The target was the FCP1 homology domain of mitochondrial import inner membrane translocase subunit TIM50 from Yarrowia lipolytica.

Target sequence: PYQRPLTLVIALDDLLVHQEWSREHGWRVAKRPGVDYFLGYLGQYYEIVLFSSQYMANCEKLIMKLDPYHAWFSHVLTREHTTYEDGKLVKDLSLMNRDMGKIIIIDPDTGCTMKQPENSIPIEPWKGTPGDKELVKLIPFLEWL

Starting minibinder sequence: GEKELLRRVLQLLLRAFNMFRAGAGKEEFEAHLEEFYRAAKEFIQRYPGSPNVQLAINVYEAAIELLKLMGINDFKFTVEDLRRLQ

This is the structural model for those sequences.
């Protein structure tokens, strides 16, 4: 039987990476434990769309470091693709020209998923804690789909 | 229509997953899965020729796997009941 892949829309900040500025070290970027495995494994089964609330100019180098061979992210969406609602930038899934019955979004910022909260999987924002397993804990569920 | 019902089926799965992660009790989870079963059944009965029938069955099966992880193996609305509608 035919099976069409689902679209997995994922955030950048505090989901895959954590960025902090400090006087001592300037900008520092940490990659969440398990990101490479998460993207490499699930990319075989899902169309993965990265959706960042940053402007592309501000995140393109980081995105290239995450996916240097353009193998994982089928599309990259940025702030230019958000809408503004109730004082917040919103990632409105209805604008993605995809079947809403086939989109899952994972974003630790619940404000940005307010238009379709029923399509979201909540996750705690990652703030750089070593040994975090919250991202890899999603894999068994997502591979069942 | 078909797209709206498929959207509801996916949303019912994600709610089941989120309830499971939140530690929902047996009775609450089973009530949700009964609602989910009925939506998946409706999809299959109304759109039996749709290429998305297998997706509807697969997403319900994922929810049944969550039920099994909770130690519940006697739930009366089975994946096989949906497969028989094909």
């Amino acid at each position: 039987p035919y099976q069409r892949p689902l679209t997995l829309v994922i955030a950048l900040d505090d989901l895959l990476v954590h960025q902090e500025w400090s006087r001592e070290h300037g900008w520092r970027v940490a990659k969440r434990p398990g990101v490479d495995y998460f993207l490499g494994y699930l990319g075989q089964y899902y169309e993965i769309v990265l959706f960042s609330s940053q402007y592309m100019a501000n995140c393109e180098k980081l995105i290239m470091k995450l996916d240097p061979y353009h193998a994982w992210f089928s599309h990259v969406l940025t702030r230019e693709h958000t809408t503004y609602e109730d004082g917040k930038l919103v990632k409105d899934l209805s604008l993605m020209n995809r079947d809403m019955g086939k989109i899952i979004i994972i974003d630790p910022d619940t404000g940005c998923t307010m238009k379709q909260p029923e399509n979201s999987i909540p996750i705690e924002p990652w703030k750089g804690t070593p040994g975090d397993k919250e991202l890899v804990k999603l894999i068994p569920f997502l591979e069942w789909l | 229509g078909e797209k709206e019902l498929l959207r509801r089926v996916l949303q019912l799965l994600l709610r089941a997953f989120n309830m499971f992660r939140a530690g929902a009790g047996k009775e609450e989870f089973e009530a949700h899965l009964e609602e989910f079963y009925r939506a998946a059944k409706e999809f299959i009965q109304r759109y039996p020729g749709s290429p998305n029938v297998q997706l509807a069955i697969n997403v319900y099966e994922a929810a049944i796997e969550l039920l099994k992880l909770m130690g519940i193996n006697d739930f009366k609305f089975t994946v096989e009941d949906l497969r028989r509608l094909q």

All structures and binding effects here were predicted computationally, not measured.

## Candidate 1

The interaction made by the p.Phe17His, p.Leu55Glu variant was predicted to lose much of its strength against the template (the best design so far, initially the starting sequence). Binder Phe17 had rested against target Ile121, Leu138 and Phe141, and binder Leu55 against target Leu6 and Lys102. The variant could not be placed reliably, perhaps because both hydrophobic side chains had become polar.

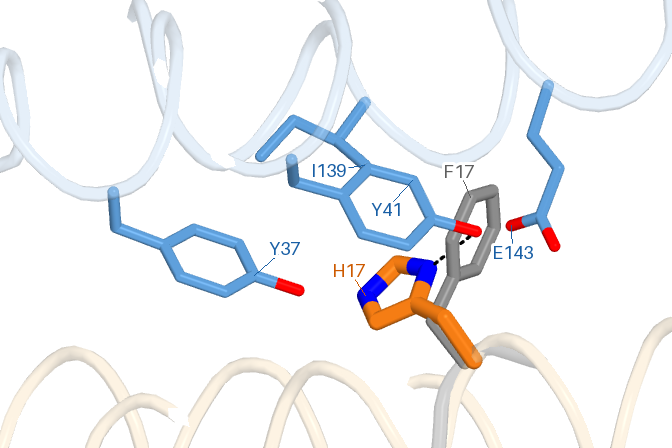
Substitution p.Phe17His (old side chain gray, new orange), with the old binder overlaid on the new pose near target Tyr37, Tyr41, Ile139 and Glu143 (blue). In every panel, a dashed line is a polar contact in that particular model; the text follows the consensus of the predictions, so the two can differ.

## Candidate 2

The p.Leu10Phe, p.Arg21Gln mutant was expected to bind far less avidly than the template. Binder Leu10 had fitted against target Gly101, Lys102 and Ile104, while binder Arg21 had hydrogen-bonded to the backbone of target Pro122. No dependable binding mode emerged, so crowding by the ring and glutamine's shorter reach remained only possible causes.

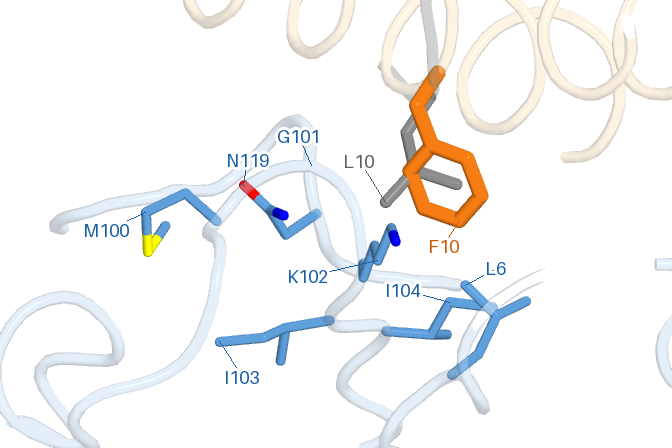
Substitution p.Leu10Phe beside target Gly101, Lys102 and Ile104.

## Candidate 3

As modelled, p.Gln11Lys with p.Arg21Lys was a large loss for binding. Binder Gln11 had touched target Glu118 and hydrogen-bonded to Asn119. Lysines may have been unable to reproduce that bond or the one from binder Arg21, but the complex was too uncertain to tell.

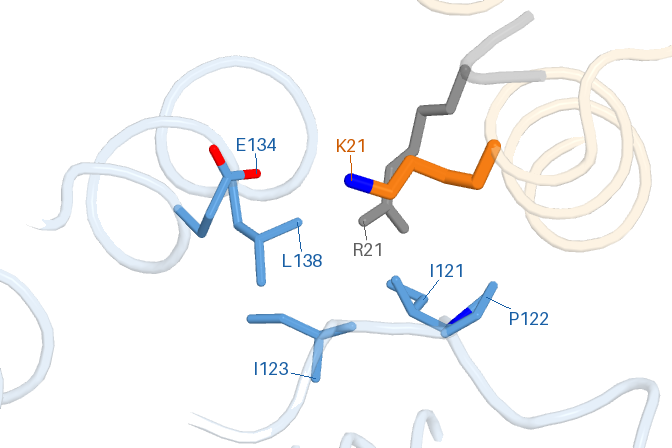
Substitution p.Arg21Lys near target Pro122, Ile123 and Glu134.

## Candidate 4

Where p.Arg7Leu was made, predicted affinity fell far below the template's. Binder Arg7 had lain against target Met100. Leucine ordinarily suits a methionine neighbor, so its branched shape may have been the difficulty, though there was no trustworthy pose to confirm this.

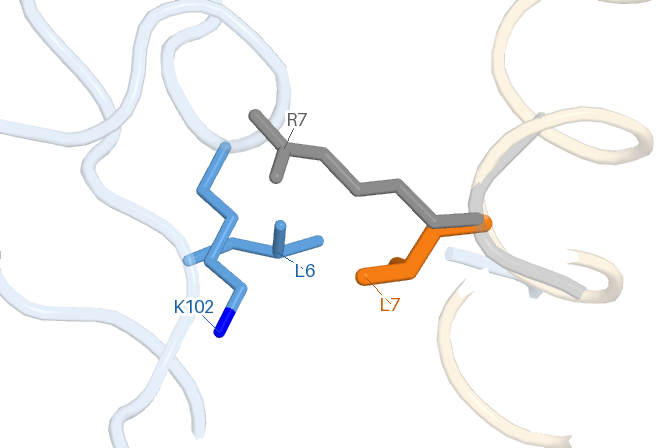
Substitution p.Arg7Leu, with the old binder overlaid on the new pose near target Leu6 and Lys102.

## Candidate 5

The p.Leu6Lys, p.Arg21Gln variant was predicted to bind far worse than the template, which remained the starting design. Binder Leu6 had contacted target Lys102, where another lysine could be repelled, and the backbone bond from binder Arg21 was again at risk. Neither effect could be checked, because the binder's placement was unreliable.

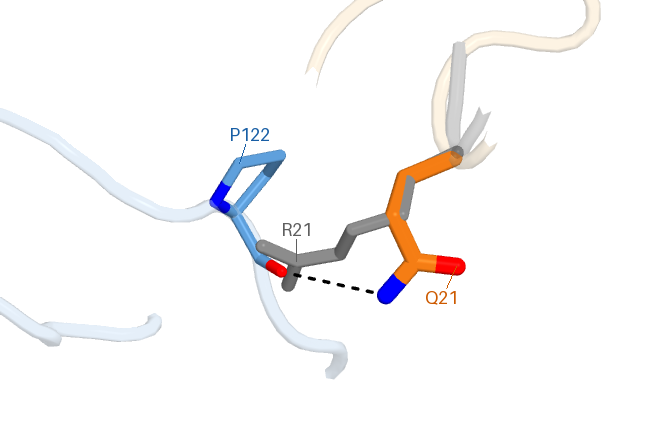
Substitution p.Arg21Gln, with the old binder overlaid on the new pose near target Pro122.

## Candidate 6

For the binder carrying p.Leu14Ile and p.Asn52Asp, computed association was favored over the template. In binder helix 3, Asp52 replaced a hydrogen bond to target Lys102 with a salt bridge, despite the like charge of target Asp99 nearby. In helix 1, Leu14 had touched target Ile104, Asn119, Ile121 and Phe141, whereas Ile14 met Glu118 and Asn119. The salt bridge plausibly helped, but neither substitution was tested alone. Both entered the template.

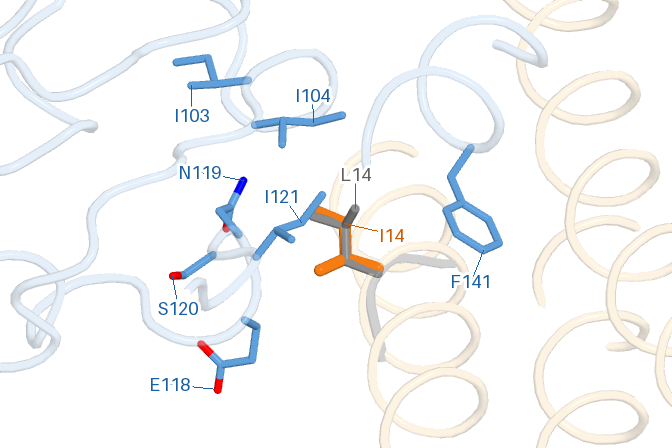
Substitution p.Leu14Ile among target Ile104, Glu118, Asn119, Ile121 and Phe141.

## Candidate 7

The modelled interaction of the p.Arg7Ala variant gained greatly in strength over the template. Alanine kept the contact with target Met100, and binder Lys3 gained a salt bridge to target Asp99. Since leucine had fared badly here on the earlier template, small size seemed more important than merely removing the charge, perhaps letting the helix settle against this loop. The substitution was carried forward.

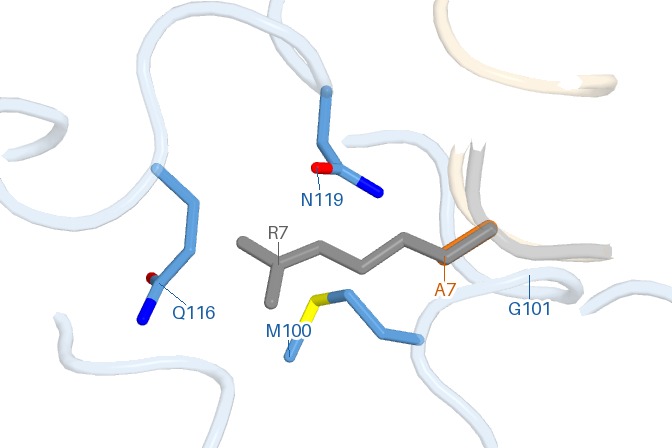
Substitution p.Arg7Ala beside target Met100 and Gly101.

## Candidate 8

The p.Phe36His, p.Glu61Phe mutant was expected to bind about as avidly as the template. Binder position 36, in helix 2, made no lasting target contact with either side chain. Binder Phe61 reached target Trp144, as glutamate had not, but binder Leu10 and Asn18 lost their packing against target Ile103 and Pro122, respectively. These changes may have cancelled out, and neither substitution was kept.

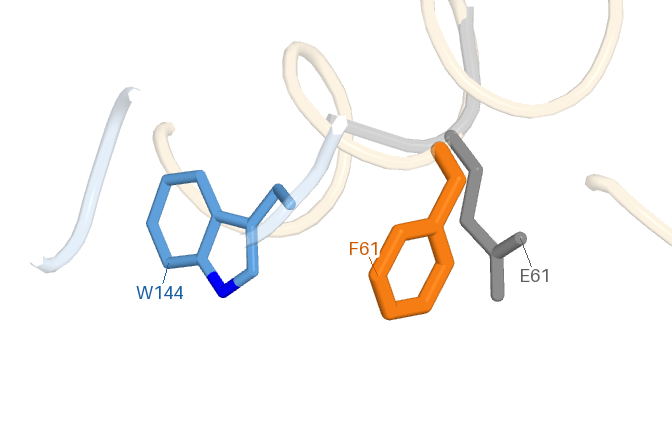
Substitution p.Glu61Phe beside target Trp144.

## Candidate 9

By the predictions, p.Leu10His with p.Arg21Glu was a heavy loss against the template. Binder His10 retained leucine's contacts and added hydrogen bonds to the backbone of target Gly101 and Ile103, while binder Glu21 lost hold of target Pro122. Glutamate cannot donate arginine's hydrogen bond, and burying a polar histidine may also have cost more than its new bonds returned.

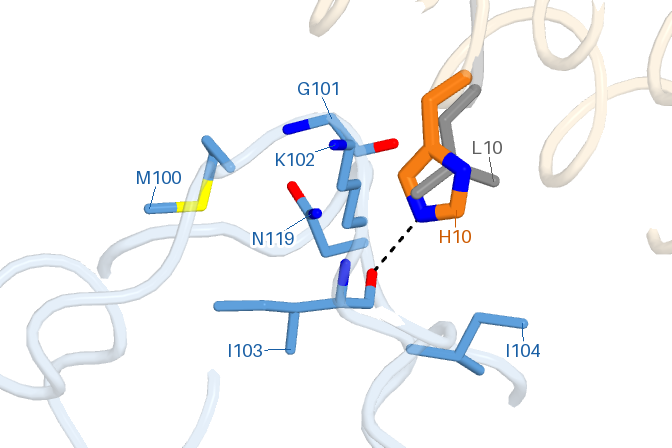
Substitution p.Leu10His against target Gly101, Lys102, Ile103 and Ile104.

## Candidate 10

Where p.Gln11His and p.Phe17Tyr were made, computed affinity was roughly preserved. Binder His11 maintained the hydrogen bond to target Asn119, and binder Tyr17 covered the same hydrophobic patch as phenylalanine, so both apparently filled the old roles. Binder Arg21 traded its backbone bond for a salt bridge to target Glu134. The template was unchanged.

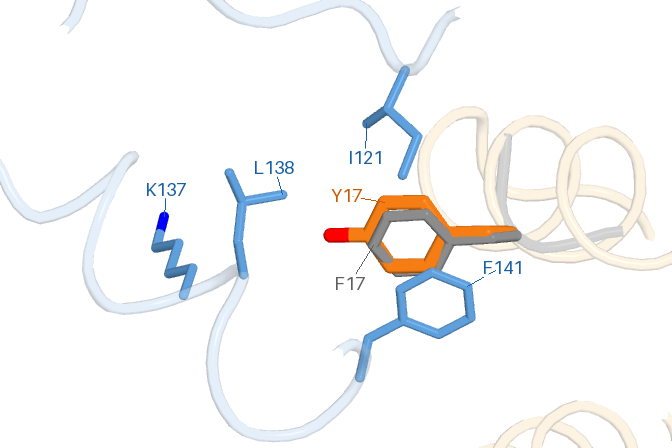
Substitution p.Phe17Tyr among target Ile121, Lys137, Leu138 and Phe141.

## Candidate 11

The p.Asn18Trp variant was predicted to bind worse than the template. Like asparagine, tryptophan hydrogen-bonded to the backbone of target Ser120 and touched Pro122. Its bulk may have shifted the helix: although some contacts formed elsewhere, binder Phe17 parted from target Leu138, and binder Leu10 from target Ile103.

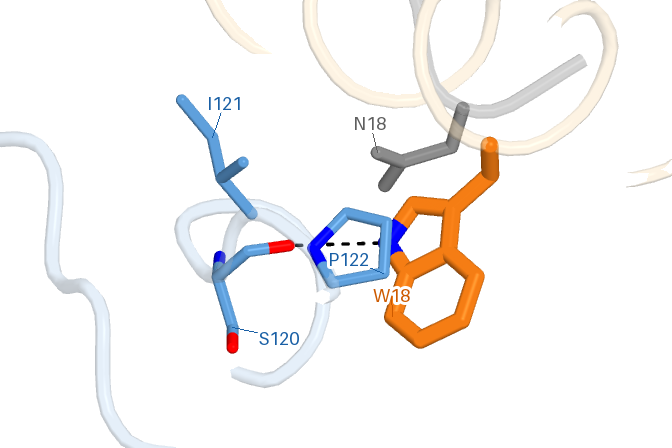
Substitution p.Asn18Trp beside target Ser120, Ile121 and Pro122.

## Candidate 12

For the binder carrying p.Ala31Glu, modelled association was about on par with the template. Neither residue at this helix 2 position engaged the target consistently, which probably explained why the charge was tolerated. The substitution was not retained.

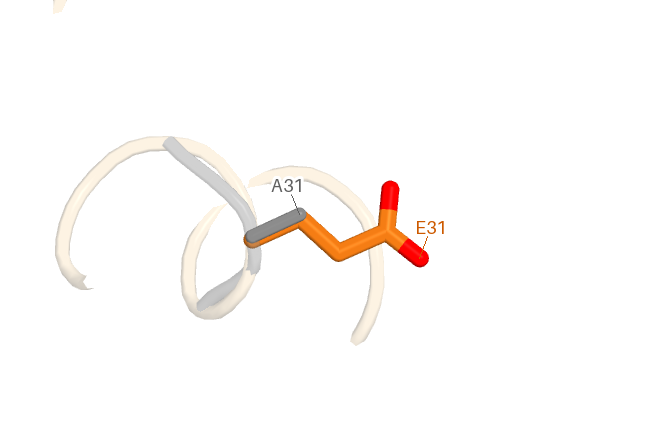
Substitution p.Ala31Glu, with no target residue close enough to draw.

## Candidate 13

The interaction made by the p.Phe17Tyr variant kept roughly the template's predicted strength. The ring still lay against target Ile121, Leu138 and Phe141, and binder Arg21 again switched from target Pro122 to Glu134. The added hydroxyl appeared to bring no net benefit, and the template kept phenylalanine.

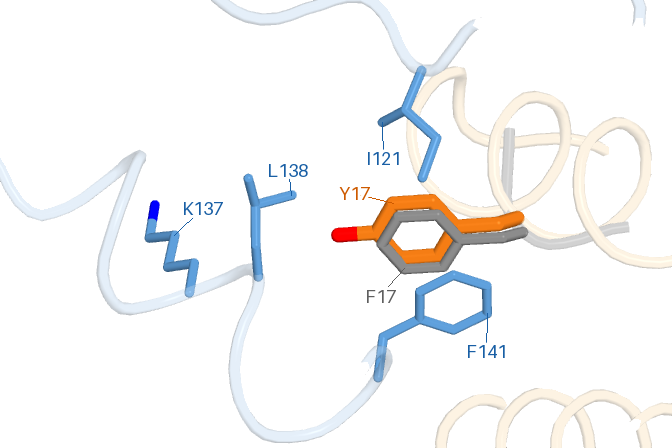
Substitution p.Phe17Tyr facing target Ile121, Lys137, Leu138 and Phe141.

## Candidate 14

The p.Leu13Ala, p.Glu61Phe mutant was expected to bind more avidly than the template. Binder Leu13 had pressed against target Phe141 and Leu145, whereas alanine only grazed Phe141. In binder helix 3, however, Phe61 met target Trp144, Val59 reached target Leu145, and Ala62 reached target Phe141. The smaller residue may have made room for that helix to approach. Phe61 had brought no net gain with a different partner in candidate 8, and Ala13 was never tested alone, so the credit went to the pair. Both were kept.

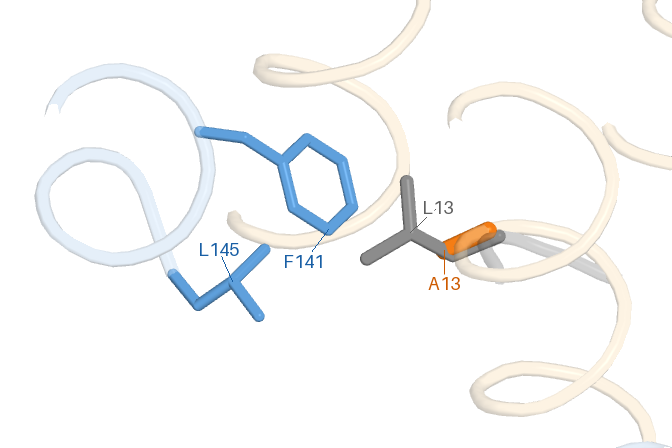
Substitution p.Leu13Ala beside target Phe141 and Leu145.

## Resulting design

The best design combined p.Arg7Ala, p.Leu13Ala, p.Leu14Ile, p.Asn52Asp and p.Glu61Phe. It was predicted to bind far better than the start, with a confidently modelled interface.

Final sequence: GEKELLARVLQLAIRAFNMFRAGAGKEEFEAHLEEFYRAAKEFIQRYPGSPDVQLAINVYFAAIELLKLMGINDFKFTVEDLRRLQ

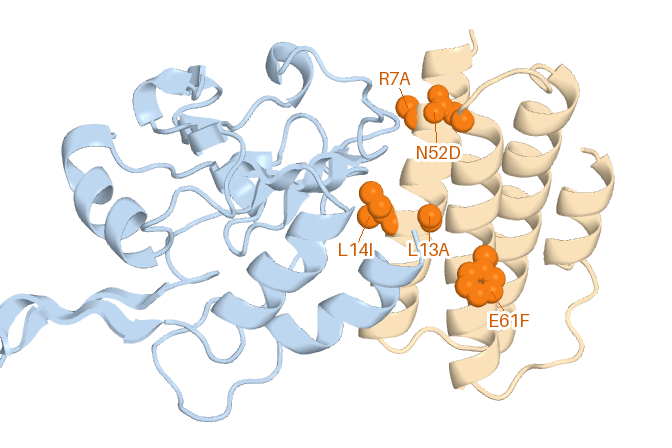
The final complex, with the target pale blue, the binder pale orange and side chains differing from the start as orange spheres.

## What the predictions favored

Along binder helix 1, the predictions favored a small residue at position 7 against target Met100, aliphatic side chains at 10 and 14 near target Ile104, and phenylalanine or tyrosine at 17 on target Ile121, Leu138 and Phe141. Polar contacts bordered this core: binder Lys3 paired with target Asp99, glutamine or histidine at 11 bonded to target Asn119, and binder Asn18 and Arg21 held the target backbone at Ser120 and Pro122.

On binder helix 3, they favored aspartate at 52 facing target Lys102 (introduced alongside binder Ile14), leucine at 55 against target Leu6, and a nonpolar face over target Phe141, Trp144 and Leu145. That face comprised binder Val59, Phe61, Ala62 and Leu66, accompanied by a small residue at 13.

The clearest binder substitutions to avoid were leucine at 7 and tryptophan at 18. Replacing Arg21, or introducing lysine at 6 or 11, phenylalanine or histidine at 10, histidine at 17 or glutamate at 55, also accompanied large predicted losses, although these were tested only in pairs.